The target is a cysteine hydrolase from Pseudomonadota.

Target sequence: MITLHGKTVRQTLEEVLVPESIALVAIDIQNDFFEAEGVFAQAGRDMSLAQAHLPNMRRFIAEWQSMDLLTVFVRQITLPDGRGDSPAWLRLKVRDGKSPSYTLEGSWGARFCDGIEPREKDPIIEKLRPDAFLGTSLDMILKANGIDSVVLIGANTEGCVESSVRSCAHHDYYTVVAEDAVASSNVQFHAASLVFMKNRFLVAPSTRILDTLKANLEQ

Starting binder sequence: GGGSGDEDEAEKAEAEKDIKILEEFAAILEKEIAENTNPSNGMMNKEWIIARVAEAKDVIARLERKLQ

Folding the sequences together gives this model.
Amino acid sequence: MITLHGKTVRQTLEEVLVPESIALVAIDIQNDFFEAEGVFAQAGRDMSLAQAHLPNMRRFIAEWQSMDLLTVFVRQITLPDGRGDSPAWLRLKVRDGKSPSYTLEGSWGARFCDGIEPREKDPIIEKLRPDAFLGTSLDMILKANGIDSVVLIGANTEGCVESSVRSCAHHDYYTVVAEDAVASSNVQFHAASLVFMKNRFLVAPSTRILDTLKANLEQ
Amino acid sequence: GGGSGDEDEAEKAEAEKDIKILEEFAAILEKEIAENTNPSNGMMNKEWIIARVAEAKDVIARLERKLQ
């Protein structure tokens, strides 16, 4: 911990992981991005990393909930008939002249994966863009609960997770990524995204994050 | 302080690993650009791919300076 401009600045993972002011934000752990019957798998994407990491995401969320710490669930929704997609956004989404059809509102593909279970008190946020903060109540909920540190997990590492991580930092949160609780359908993009994020943010194994929080709660 | 030699070697090894990850990532994308093909995951357009290659090269340069 150091002092800059009269302000206390946390430096290490251990200093950032303060149970009294930390939240988990779980990004887009949804059937279309993870499951064999989902849009990504049906499009022929490599699901091996997503499938390998999904059990760890389940355990991480359950452990977080057991510590009675704020747990926010975020999911991507696509509105019917492109009602939520501007022309500028569609320009970025289009592939081979078509807009991707994942996470359609009301579909099984938009639902959280089995074992990803918000409790009644756990906020659920729906987003129309990769950034979980943009046009959502996420920042307001975090601020209302006195949060100054956030741990992010979910998918895709290089997509919605990385976009949300960068936005989280730009909203003045200490930002942490659980490296074994993020996933993608592209192993190389996933690995590169972790390096990009490690260059600027705290990136750590889920077990180190949980062990540190449990130790701090016992004090 | 004490034990900085072991910590320096671990930091160097991590930086070299990260450079290799980014070099492999950039090589995949540069090949896709040169062949005028879509990325294997189909999530990104060509302008995004070019920008990510540039970002990877920038981070590699930063890591290489840390190794000096």

All structures here are computed, and every effect on binding is a prediction rather than a measurement.

With the starting binder as the template, what happens with glutamine in place of Leu22 and proline in place of Phe25?

Result: Predicted affinity is far lower. In the template, these first-helix residues together cover the target's Phe189, Ala192, Val195 and Phe196, while the new design has no reliable placement. Glutamine brings a polar group to a hydrophobic patch and proline tends to break helices, so either could be responsible.

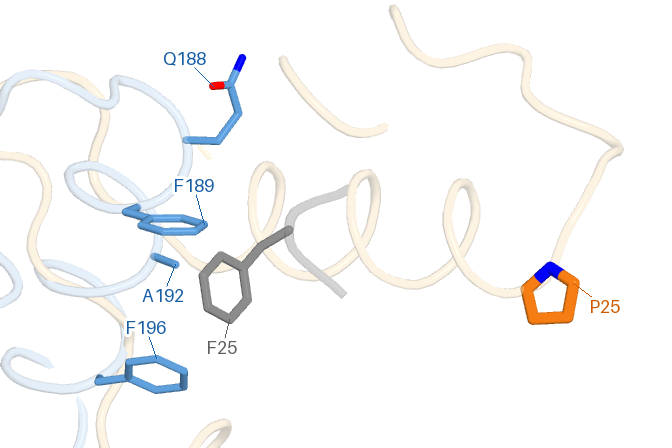
Proline (orange) in place of Phe25 (gray) is overlaid on the template's pose, with target Gln188, Phe189, Ala192 and Phe196 in blue. These views use one predicted model apiece and draw its polar contacts as dashes; the text counts only contacts that most of the models share.

How does the binder fare with tyrosine in place of Leu22 and glutamine in place of Glu55?

Result: It underperforms badly in silico, and its position on the target is uncertain. Tyrosine may be too large for the space Leu22 fills among target Ala192, Val195 and Phe196. On the binder's second helix, Glu55 rests against target Phe196 and forms a salt bridge with target Arg166, which neutral glutamine cannot reproduce.

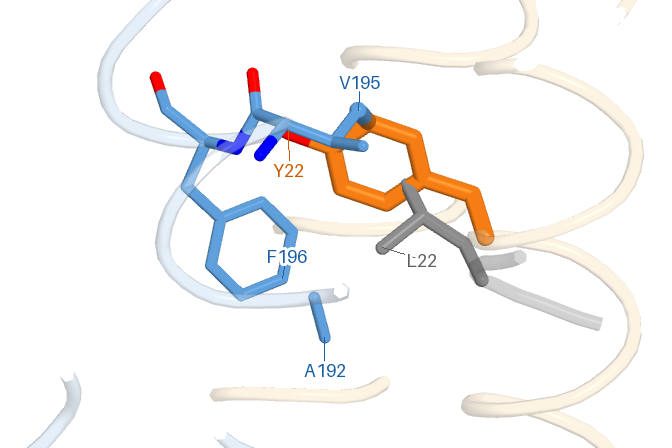
Tyrosine in place of Leu22 is shown with target Ala192, Val195 and Phe196.

What follows from alanine in place of Asp18 and aspartate in place of Leu29, both on the binder's first helix?

Result: The pair is predicted to be harmful. Asp18 normally lies against target Val195 and pairs with target Lys198, while Leu29 meets target Phe189. No dependable pose emerges, but losing a salt bridge and putting a negative charge against an aromatic ring are both plausible costs.

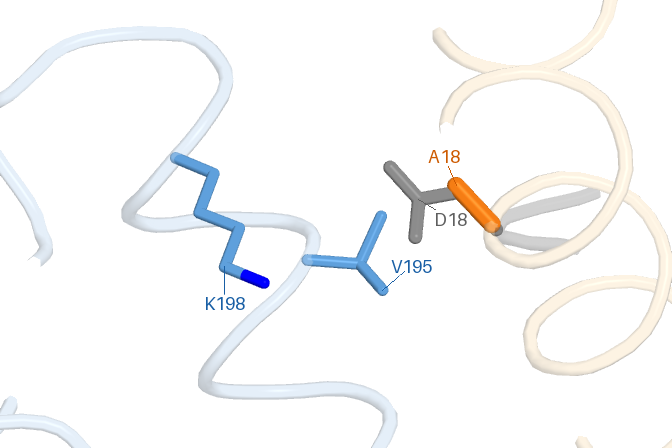
Alanine in place of Asp18 appears beside target Val195 and Lys198.

What if the binder has valine in place of Phe25 and serine in place of Gly42?

Result: Predicted affinity is about the same, and the template stays. Valine keeps contact with target Phe189 and Ala192, giving up Phe196 and reaching Gln188, which suggests that a smaller hydrophobic residue can serve here. In the binder's loop, serine preserves the hydrogen bond to target Arg95, a backbone interaction.

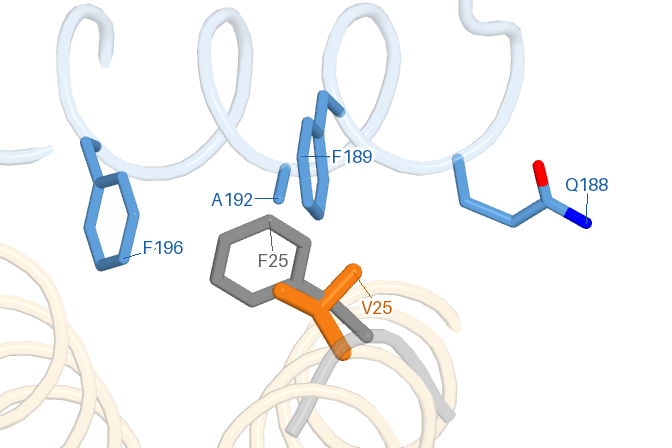
Valine in place of Phe25 is drawn with target Gln188, Phe189, Ala192 and Phe196.

How does a design with histidine in place of Asn38 and valine in place of Glu55 compare?

Result: It is computed to be strongly unfavorable and cannot be placed with confidence. The binder's loop residue Asn38 has no lasting target contact, whereas Glu55 engages target Arg166 and Phe196. Loss of the salt bridge is the more obvious suspect, and valine also suits helices poorly, though histidine may contribute.

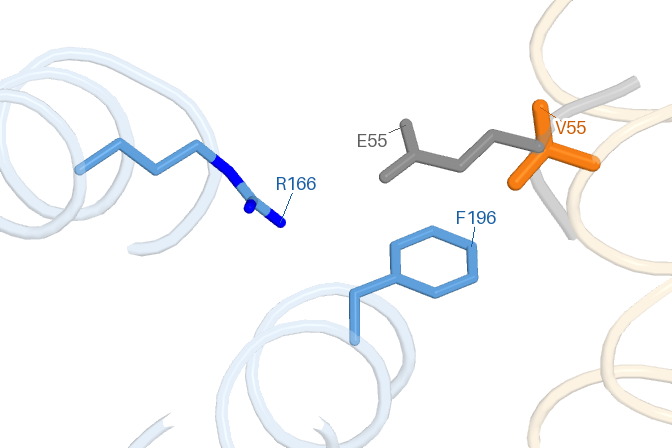
Valine in place of Glu55 is shown with target Arg166 and Phe196.

What do valine in place of Asp18 and isoleucine in place of Met43 do to the binder?

Result: Predicted affinity falls sharply, and the binding geometry is unresolved. Valine cannot keep the charge pairing between Asp18 and target Lys198. In the binder's loop, Met43 only grazes target Arg95 and Tyr102, so its contacts say little about any cost of isoleucine.

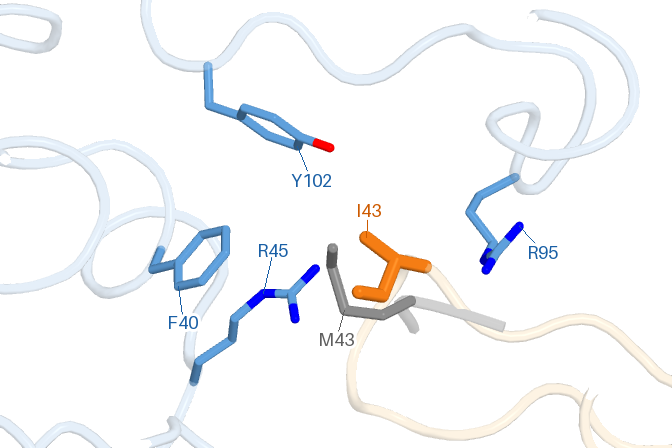
Isoleucine in place of Met43 is overlaid on the template's pose near target Phe40, Arg45, Arg95 and Tyr102.

What comes of giving the binder leucine in place of Asp18 and phenylalanine in place of Arg62?

Result: This design underperforms by a wide margin in silico, with no trustworthy pose. Leucine might suit target Val195, but it offers no charge to target Lys198. Arg62, on the binder's second helix, makes only glancing contact with target Asn199, and the effect of an aromatic ring there cannot be separated out.

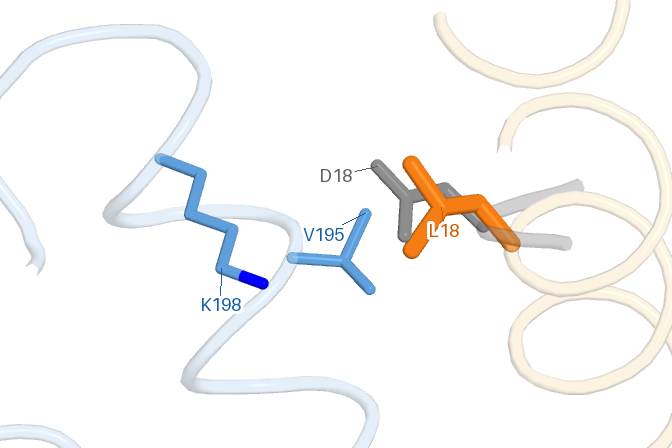
Leucine in place of Asp18 appears with target Val195 and Lys198.

How does the binder respond to aspartate in place of Pro39 and aspartate in place of Glu47?

Result: The replacements are predicted to be harmless, though they bring no gain and are not kept. The binder's loop loses a faint contact between Pro39 and target Phe189. On its second helix, the shorter Asp47 loses the salt bridge to target Arg91, suggesting that this charge pair matters little.

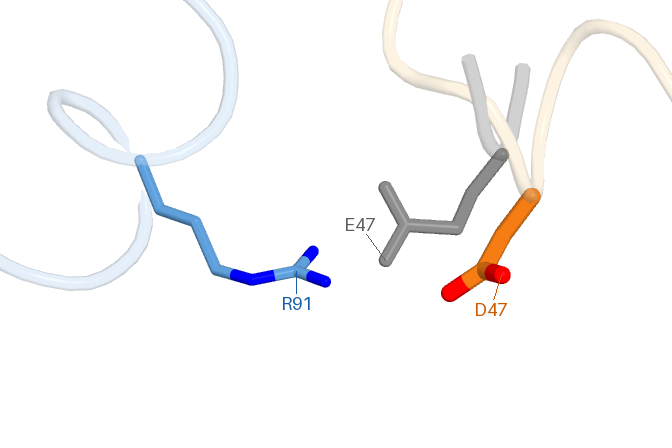
Aspartate in place of Glu47 is drawn with target Arg91.

What happens with glycine in place of Asn41 and proline in place of Met43, both in the binder's loop?

Result: Predicted affinity is essentially unchanged, so the template stands. Asn41's backbone hydrogen bond to target Arg45 and its contact with Phe189 give way to a light touch on Asp96. Pro43 skims target Arg91 and Val94 instead of Arg95 and Tyr102. The pose shifts and binder Met44 leaves target Phe189, so the loop appears to have more than one workable arrangement.

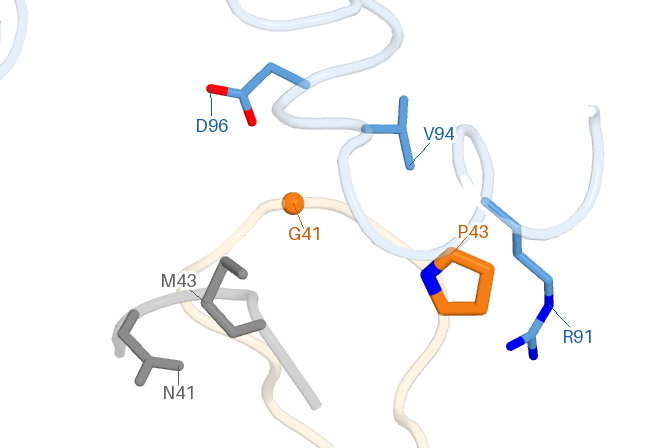
Proline in place of Met43 and glycine in place of Asn41 are shown near target Arg91, Val94 and Asp96, with the template overlaid on the new pose.

Where does a design with tyrosine in place of Asp18 and tryptophan in place of Asn41 stand?

Result: Its predicted affinity is lower. Tyr18 lies against target Val195 and Lys198 and hydrogen-bonds to the lysine, but the salt bridges from binder Asp18 and Glu14 are both gone. Trp41 merely brushes target Arg95, losing the asparagine's contacts with Arg45 and Phe189. The added bulk does not seem to repay these losses.

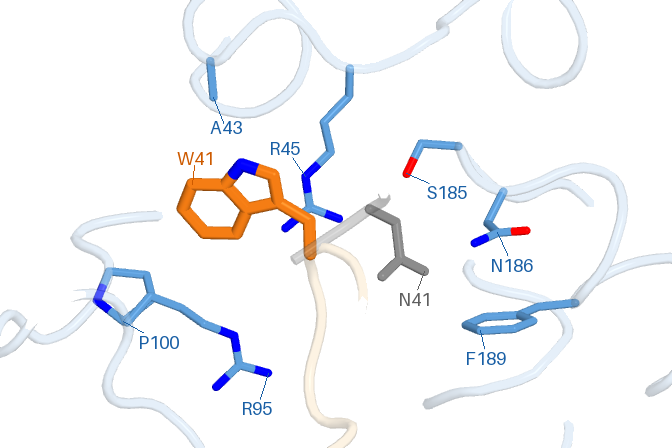
Tryptophan in place of Asn41 appears among target residues including Arg45, Arg95, Asn186 and Phe189.

What about methionine in place of Trp48 and glutamine in place of Arg62, both on the binder's second helix?

Result: This design outperforms the template in silico and becomes the new template. Trp48 has no persistent target contact, while Met48 just reaches target Leu92. Gln62 stays in marginal contact with target Asn199, like the arginine before it. Such small differences do not explain the gain, and neither replacement can be credited alone.

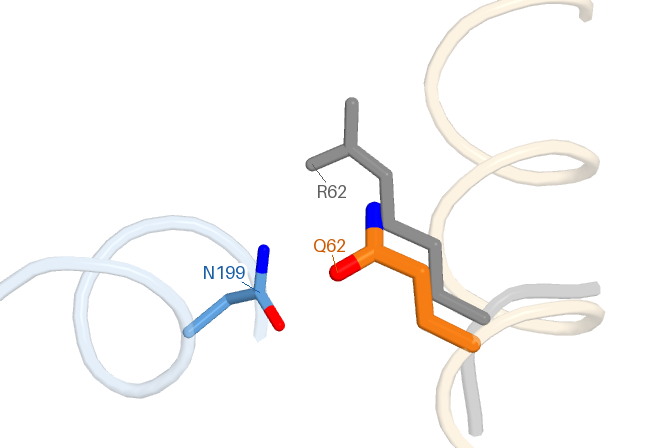
Glutamine in place of Arg62 is shown beside target Asn199.

How does this template take glycine in place of Asp18 and glycine in place of Val59?

Result: The combination is computed to be unfavorable. Gly18 loses the salt bridge to target Lys198 and scarcely reaches Val195. On the binder's second helix, Val59 sits against target Phe196 and Asn199, and glycine holds neither contact. The added flexibility may also weaken both helices.

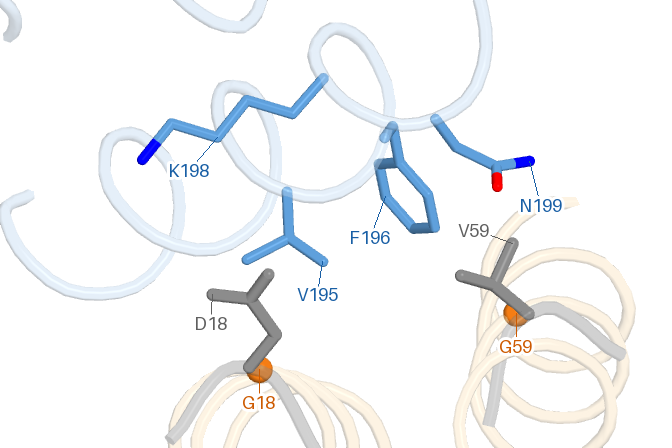
Glycines in place of Asp18 and Val59 are drawn with target Val195, Phe196, Lys198 and Asn199.

What is the effect on the binder of lysine in place of Glu47 and leucine in place of Glu55?

Result: The pair is predicted to be very harmful, leaving no credible pose. Glu47 has only a weak contact with target Arg91 in this template, though lysine could be repelled there. Leucine removes the charge that pairs Glu55 with target Arg166. Since leucine suits helices well, that lost pairing is a likelier cause than a disturbed helix.

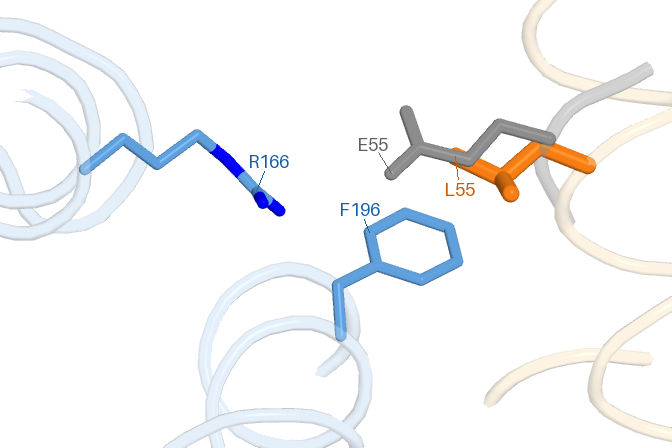
Leucine in place of Glu55 appears with target Arg166 and Phe196.

What if the binder carries serine in place of Gly42 and lysine in place of Ile49?

Result: Predicted affinity is higher, and both replacements pass into the template. Ser42 keeps the backbone hydrogen bond to target Arg95, and position 49, on the second helix, has no stable target contact before or after. Elsewhere, binder Asn41 gains a hydrogen bond to target Arg95, and binder Met43 settles against target Trp89. The benefit may come from a better-seated loop, but the earlier design containing Ser42 shows no gain, so serine cannot claim it alone.

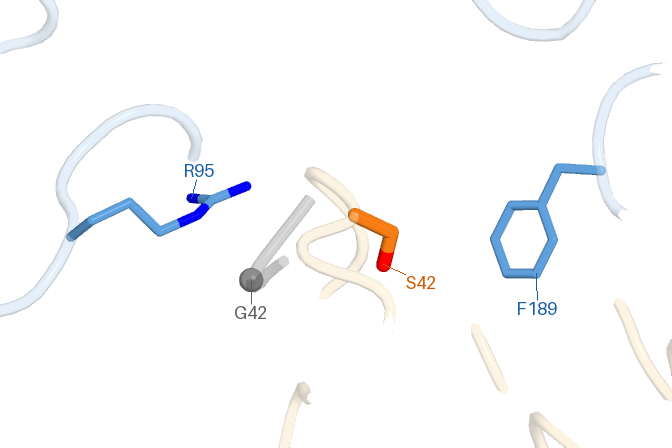
Serine in place of Gly42 is shown near target Arg95 and Phe189, with the earlier binder overlaid on the new pose.

How does the binder do with glycine in place of Asn41 and isoleucine in place of Ala56?

Result: Predicted affinity is much lower, and the placement is uncertain. Glycine removes the side chain that now hydrogen-bonds to target Arg95. On the binder's second helix, Ala56 fits against target Phe196, where isoleucine may be too bulky. The earlier tolerance of Gly41 points toward this crowding, although that design has a different template and partner replacement.

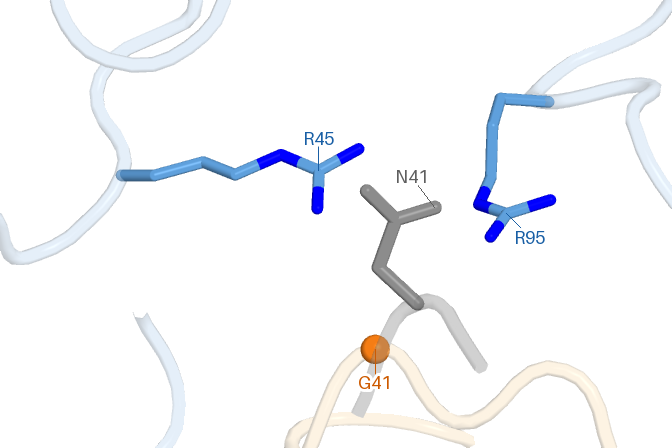
Glycine in place of Asn41 is drawn with target Arg45 and Arg95.

What do leucine in place of Glu14 and serine in place of Asp18 bring to the binder's first helix?

Result: The design underperforms in silico and is set aside. Ser18 still meets target Val195, but Leu14 makes no lasting contact, and both salt bridges to target Lys198 disappear. Binder Met48 gains fuller contact with target Leu92, while binder Met44 loses target Phe189. The missing charge pairs are a likely cause.

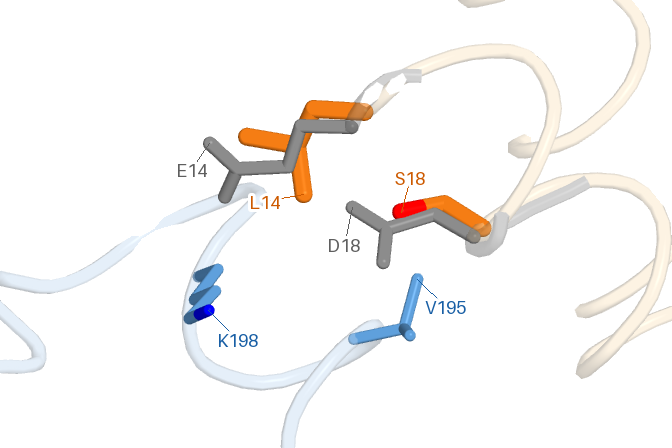
Serine in place of Asp18 and leucine in place of Glu14 appear with target Val195 and Lys198.

The best design overall has serine in place of Gly42, methionine in place of Trp48, lysine in place of Ile49 and glutamine in place of Arg62. Its predicted affinity is far higher than the starting binder's, and its interface is modeled with confidence.

Final binder sequence: GGGSGDEDEAEKAEAEKDIKILEEFAAILEKEIAENTNPSNSMMNKEMKIARVAEAKDVIAQLERKLQ

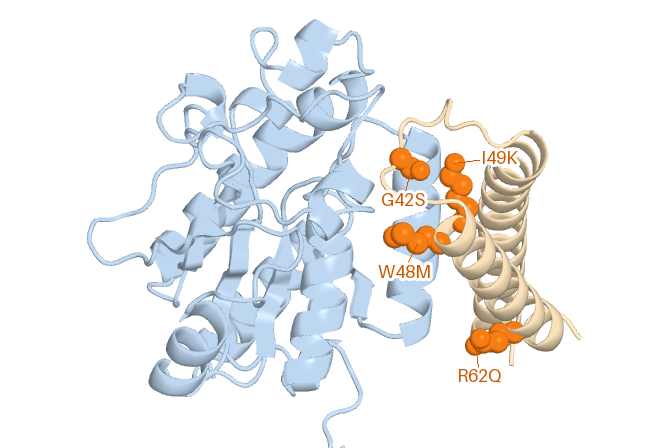
The final complex shows the target in pale blue and the binder in pale orange, with side chains that differ from the start as orange spheres.

For this target, the predictions favor a hydrophobic binder face over the helical patch around target Phe189, Ala192, Val195 and Phe196. The binder supplies Ile21, Leu22, Phe25, Ile28 and Leu29 from its first helix, and the small Ala56 and Val59 from its second. Valine appears tolerable at position 25.

They also favor complementary charges around that patch: binder Glu14 and Asp18 toward target Lys198, binder Glu55 toward target Arg166, and binder Arg52 toward target Glu162. Every design that replaces Asp18 or Glu55 underperforms, although each carries a second replacement. The binder's loop seems more adaptable. In the best design, its polar Asn41 and Ser42 hydrogen-bond to target Arg95, its Met43 lies against target Trp89 and Lys93, and its Ser40 and Met44 meet target Phe189. Met48 with Gln62, and Ser42 with Lys49, are predicted to be helpful as pairs.

The predictions argue against neutralizing binder positions 18 and 55, putting polar groups at 22 or 29, adding bulk at 22 or 56, and introducing proline or glycine where the helices meet the target.